Interviewer: The target is acylphosphatase from Listeria monocytogenes serotype 4b: MARDTAILRVTGFVQGVGFRYTTKHVAYKYDISGTVKNLDDGSVEIHAIAEEENLNKFIDAIKKGPSPGCRIEHVYIYKGAPVEERKTFDIVY

The starting nanobody, numbered sequentially, is: QLQLVESGGGLVQAGGSLRLSCTASGRADSMGWFRQGPGKEREFVALIFVSDGSTYYADSVKGRFTISRDNAKNTLYLQMNSLKSEDTAVYYCAAENRESGSSDGFSYWGKGTRVTVSS

Here is the predicted structure of the unmutated complex.
């Protein structure tokens, strides 16, 4: 099965509110590999690899706000952008 | 509404170089290049984030193409070196900002500029 990739940048009130940890749980649910990282400008960057249907479900979950404590201002979504191959989904620093 | 105008396309021999330009009418938070070859689906080429300058490239162009941006001129560039016949395509400038609303990918697209690489 072909696996698709995406880079997401999420802005808003998304750091210090459990967003990265909840994103990891959502990634597990949809069999997503990749990473999530807080950026210095207050945004969060997600790299994701999955089968197309699961990737789309993951993106939809992120857009809705996976954590009740976060407030999403905007999600920049770049399907097809290169993402390093991984077997796990990790919080990185 | 953000408008994007590409230029710089043309005919070039294999091994040659071209530089594409794209002028944006307003603020972009990210910009990129895509291309569509004859009979093929449109494909990702390169992406740059304006806030931190981070760049990402398709494997097929990495090391040969360089995306860059002149913030003062609000202009995106694609420097294409060591061109191959498979690089023949219409190249599209794309952009995204917070004003476009939520979407899967770039919300604003140029009309494209044609690049033909002859052998």

All structures and binding effects here come from computation, not experiment.

The first mutant has Ser54Arg and Asp104Glu. Binder Ser54 grazes target Arg9, and Asp104 forms a salt bridge with target Lys63. What's the predicted effect on binding?

Designer: Neutral, so the starting design remains the parent. Glu104 keeps the bridge, while Arg54 sits near like charges, target Arg9 and Lys37.

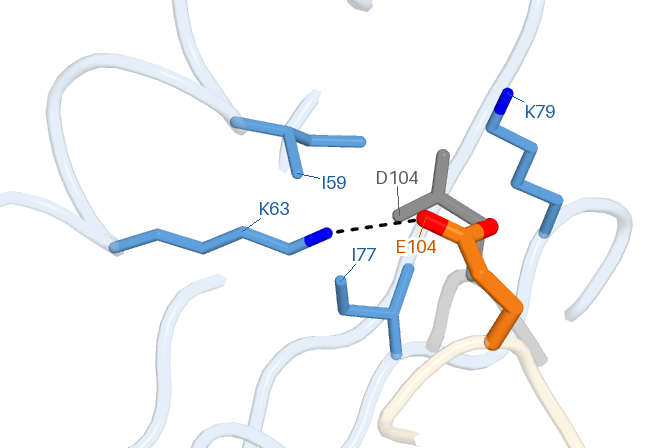
Asp104Glu, old side chain gray and new orange, with target Lys63 and Lys79 in blue. In every panel, a dashed line is a polar contact in that particular model; the text counts only contacts that most of the models share.

Interviewer: Now Ser30Ala joins Asp104Glu. Ser30 hydrogen-bonds to target Tyr78 and rests against it. What does the pair do to modelled affinity?

Designer: It lowers predicted affinity sharply, and the parent stays. No reliable binding pose emerges, so contacts can't explain why.

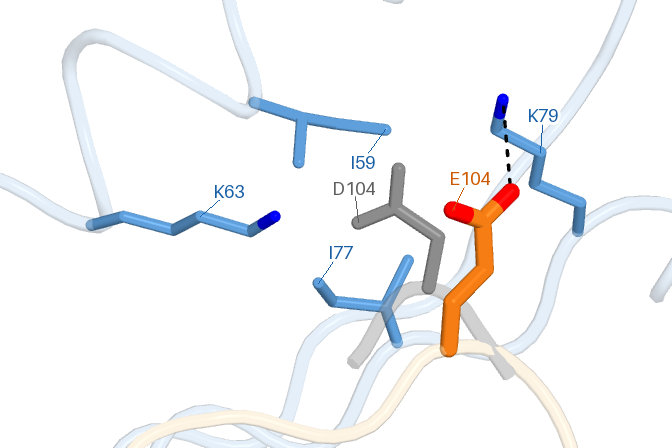
Asp104Glu with target Ile59, Lys63, Ile77 and Lys79.

Interviewer: Is computed binding diminished with Ser51Gly and Asn97Lys? Ser51 hydrogen-bonds to target Arg9, and Asn97 brushes target His74 and Tyr76.

Designer: Yes, greatly, in the prediction, and the binder's placement is uncertain. Glycine may cost a hydrogen bond and loosen the loop, but neither mutation is tested alone.

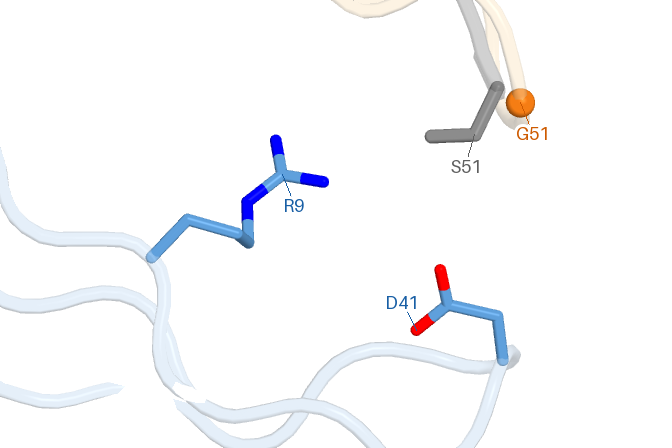
Ser51Gly with target Arg9 and Asp41.

Interviewer: Is the nanobody predicted to bind better or worse after Asp52Gln and Gly105Lys? Asp52 forms a salt bridge with target Arg9, and Gly105 bonds backbone to backbone with target Ile77.

Designer: Far worse, as modelled, with no dependable pose. Glutamine lacks the charge for that bridge, and lysine might crowd the backbone pairing.

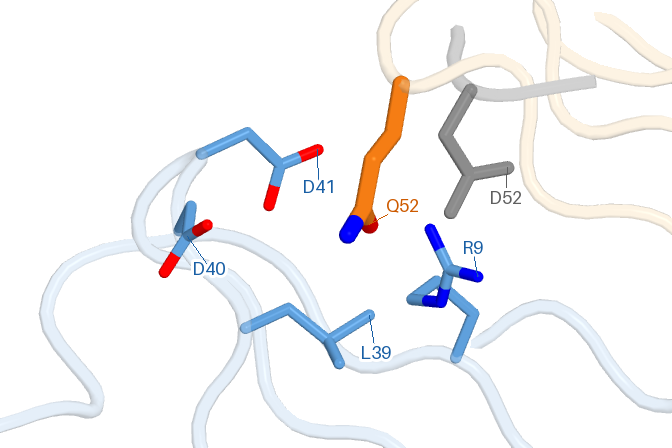
Asp52Gln with target Arg9, Leu39 and Asp41.

Interviewer: Take Arg98Leu with Ser100Tyr. Arg98 has a salt bridge to target Glu73, lies against His74 and hydrogen-bonds to Tyr76; binder Ser100 has no lasting contact. What's the effect?

Designer: Neutral, by prediction, so neither is kept. Leu98 lies against target Tyr76 and makes a backbone hydrogen bond to His74. Binder Tyr100 reaches target Glu73 and the Ile72 backbone. These contacts may offset the lost bridge.

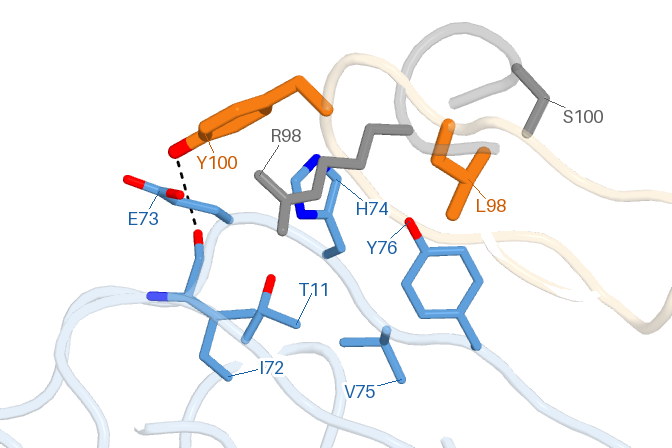
Arg98Leu and Ser100Tyr with target Ile72, Glu73, His74 and Tyr76.

Interviewer: What do Phe49Arg and Ser51Glu do to predicted affinity? Phe49 nestles against target Arg9 and Tyr78, and binder Ser51 bonds to that same arginine.

Designer: They lower computed affinity steeply, leaving no trustworthy pose. Replacing an aromatic ring with a positive charge beside target Arg9 is a plausible cause, though the glutamate may contribute.

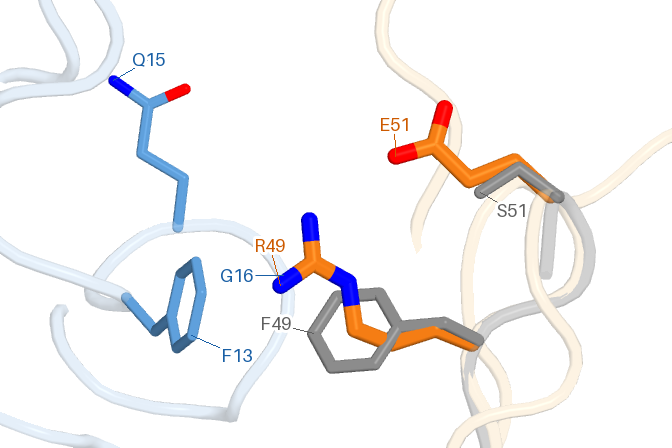
Phe49Arg and Ser51Glu, with the parent overlaid on the new pose, and target Phe13, Gln15 and Gly16.

Interviewer: Next are Glu96Lys and Ser103Pro. Glu96 leans on target Tyr76, while Ser103 skims target Val75 and Ile77. Is modelled binding diminished?

Designer: Yes, predicted binding is diminished. Lys96 touches target Tyr76 and Tyr78, and Pro103 pairs with the target's Ile77 backbone, while binder Tyr56 leaves target Pro82. Those contacts don't clearly explain the decline.

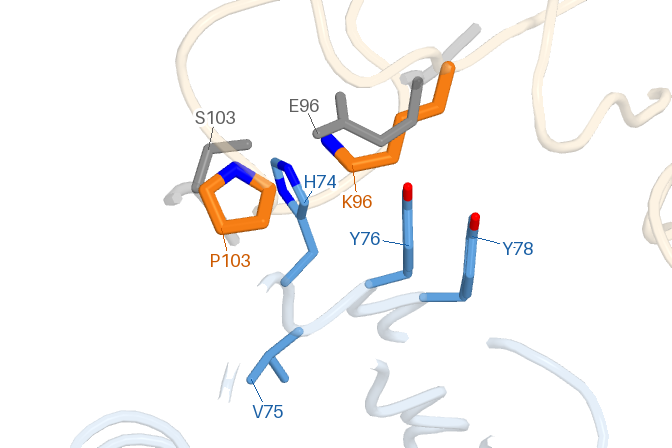
Glu96Lys and Ser103Pro with target Val75, Tyr76 and Tyr78.

Interviewer: And Glu96Asn with Ser102Asp? Glu96 again starts against target Tyr76, and Ser102 only just reaches target His74. Better or worse?

Designer: Much worse, according to the prediction. The pose is too uncertain to suggest a cause, and the starting design is still the parent.

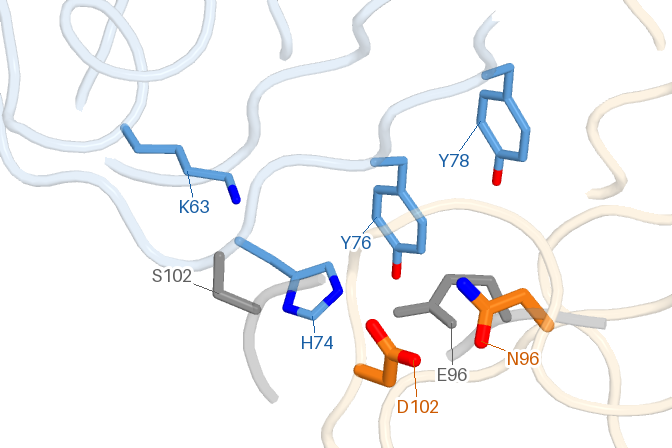
Glu96Asn and Ser102Asp with target His74, Tyr76 and Tyr78.

Interviewer: Asn97His and Gly101Ile replace residues in light contact with target His74, and in Asn97's case target Tyr76 too. The effect?

Designer: Negative, as computed, with no convincing pose. Bulkier side chains may disturb this binder loop's shape.

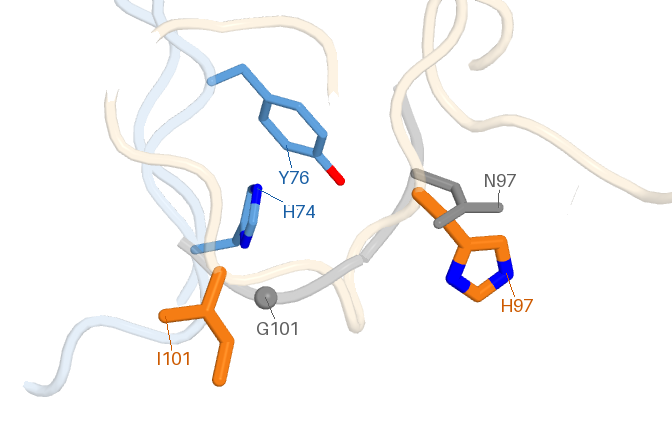
Asn97His and Gly101Ile with target His74 and Tyr76.

Interviewer: What does Ser30Ala do to computed affinity alongside Glu96Asp? Ser30 has its hydrogen bond to target Tyr78, and Glu96 sits against target Tyr76.

Designer: The pair raises predicted affinity and becomes the parent. Ala30 still touches target Tyr78, while Asp96 contacts both tyrosines and hydrogen-bonds to Tyr78, perhaps taking over the serine's role. Binder Asp104 also gains a salt bridge with target Lys79.

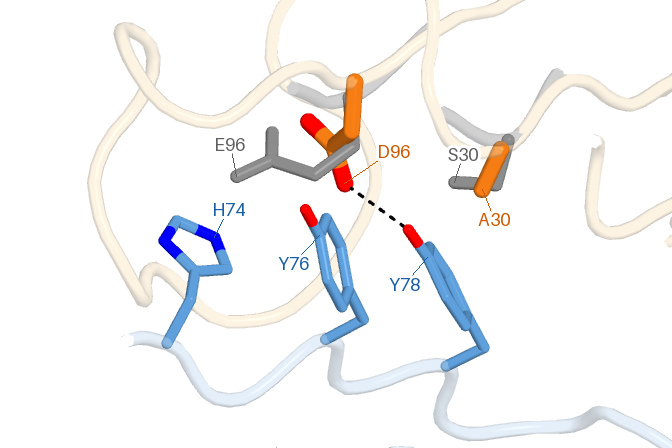
Glu96Asp and Ser30Ala with target His74, Tyr76 and Tyr78.

Interviewer: On that parent come Thr55Ala and Asp104Glu. Thr55 has no stable target contact, and Asp104 has its bridge to target Lys79. Is predicted binding diminished?

Designer: No, modelled binding is enhanced, and both carry forward. Ala55 makes no steady contact either. Glu104 keeps the bridge and also lies against target Ile77. Its extra length may help in this setting, though earlier mutants containing it bring no gain, and Ala55 could matter indirectly.

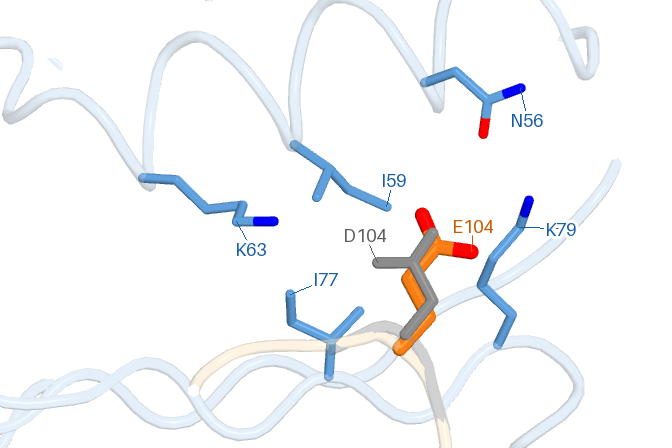
Asp104Glu with target Lys63, Ile77 and Lys79.

Interviewer: Is the nanobody expected to bind better or worse after the reversions Ala30Ser and Ala55Thr? Ala30 rests on target Tyr78, and binder Ala55 has no regular partner.

Designer: Far worse, the prediction says, so both alanines stay. Ser30 hydrogen-bonds to target Tyr78 again, but binder Asp96 loses its packing against both tyrosines. Thr55 still has no partner. Serine may compete with Asp96, although the two reversions can't be separated.

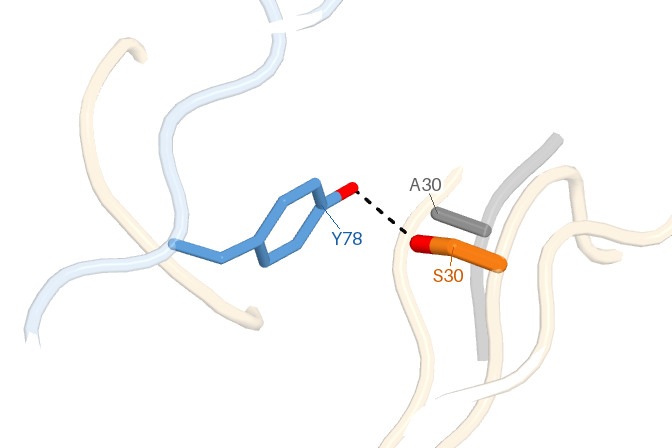
Ala30Ser with target Tyr78.

Interviewer: Now Ser54Arg comes with Ser107Pro. Ser54 grazes target Arg9, and binder Ser107 has no consistent contact. What's the effect?

Designer: Positive in the prediction, making this the parent. Arg54 settles against target Leu39 despite the nearby positive charges, while Pro107 makes no steady contact. Proline may stiffen the binder's loop, and since the earlier Arg54 mutant is neutral, the arginine can't simply take the credit.

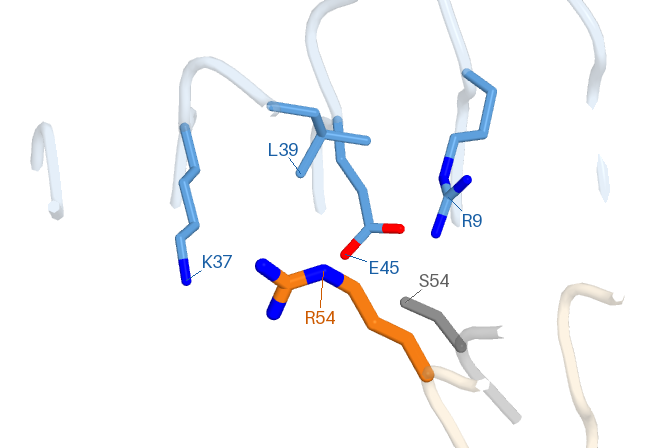
Ser54Arg with target Arg9, Lys37 and Leu39.

Interviewer: What do Arg54Ser and Glu104Tyr do to predicted affinity? Arg54 touches target Leu39, while Glu104 contacts target Ile77 and bridges to Lys79.

Designer: Nothing meaningful; computed affinity holds steady, and the parent stays. Tyr104 lies against both of those target residues without the bridge, and Ser54 no longer reaches target Leu39. Binder Asp29 regains contacts with target Tyr76 that the parent lacks, which may compensate.

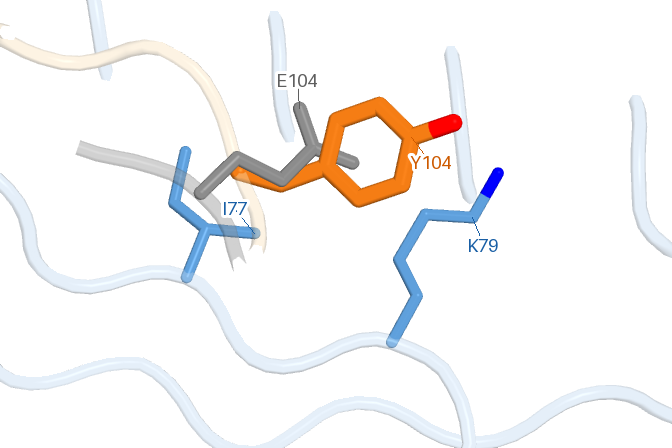
Glu104Tyr with target Ile77 and Lys79.

Interviewer: Is computed binding diminished with Arg98Leu and Phe106Met? Arg98 now lies against target Tyr76, and Phe106 against target Tyr78.

Designer: Yes, heavily, in the model, so neither is kept. Leu98 touches target His74 instead, and Met106 still meets target Tyr78, but binder Phe44, Phe49 and Tyr56 each lose some packing. Leu98 is tolerated in an earlier mutant, which casts suspicion on losing the ring at 106, though both the parent and the accompanying mutation differ.

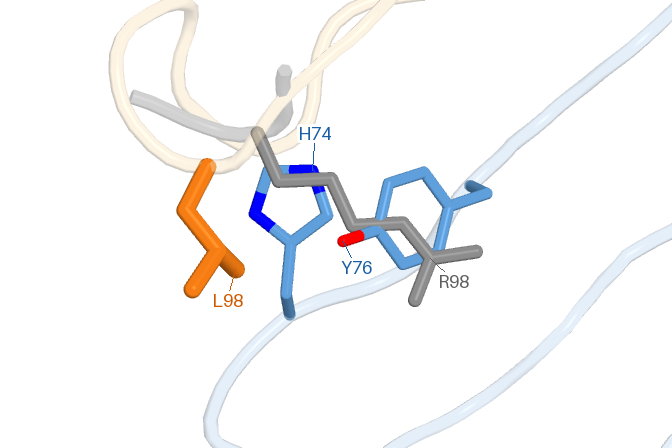
Arg98Leu, with the parent overlaid on the new pose, and target His74 and Tyr76.

Interviewer: Which design comes out best overall?

Designer: The one carrying Ser30Ala, Ser54Arg, Thr55Ala, Glu96Asp, Asp104Glu and Ser107Pro. It has a confidently modelled interface and is predicted to bind far better than the start: QLQLVESGGGLVQAGGSLRLSCTASGRADAMGWFRQGPGKEREFVALIFVSDGRAYYADSVKGRFTISRDNAKNTLYLQMNSLKSEDTAVYYCAADNRESGSSEGFPYWGKGTRVTVSS

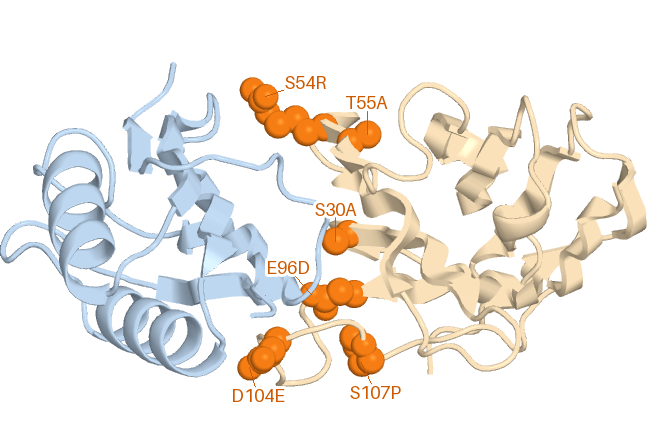
The final complex, target pale blue and binder pale orange, with side chains that differ from the start as orange spheres.

Interviewer: So what does this target want from a binder?

Designer: The predictions favor close packing along the target strand from Tyr76 to Lys79. Around target Tyr78, that means a small Ala30, a short hydrogen-bonding Asp96, and aromatic Phe49 and Phe106. Binder Arg98 covers target Tyr76, and binder Ser103 and Gly105 pair with the target's Ile77 backbone. Position 104 suits a side chain that reaches target Ile77 and Lys79, either glutamate or apparently tyrosine.

Beyond that strand, the favored design keeps acidic Asp52 against target Arg9, aromatic Tyr56 against target Ile7, Glu45 and His47, and Phe44 on the target's Gly80 to Pro82 loop. It also keeps Arg54, Ala55 and Pro107, whose separate contributions are unclear.

The predictions disfavor mutants that remove the rings at binder positions 49 or 106, replace Ser51, put lysine or asparagine at 96, or combine a neutral 52 with a bulky 105. Every mutation comes paired, so these cautions are tentative, and context matters: Ser30Ala with Asp104Glu sharply weakens predicted binding in the starting design, yet both belong to the favored one.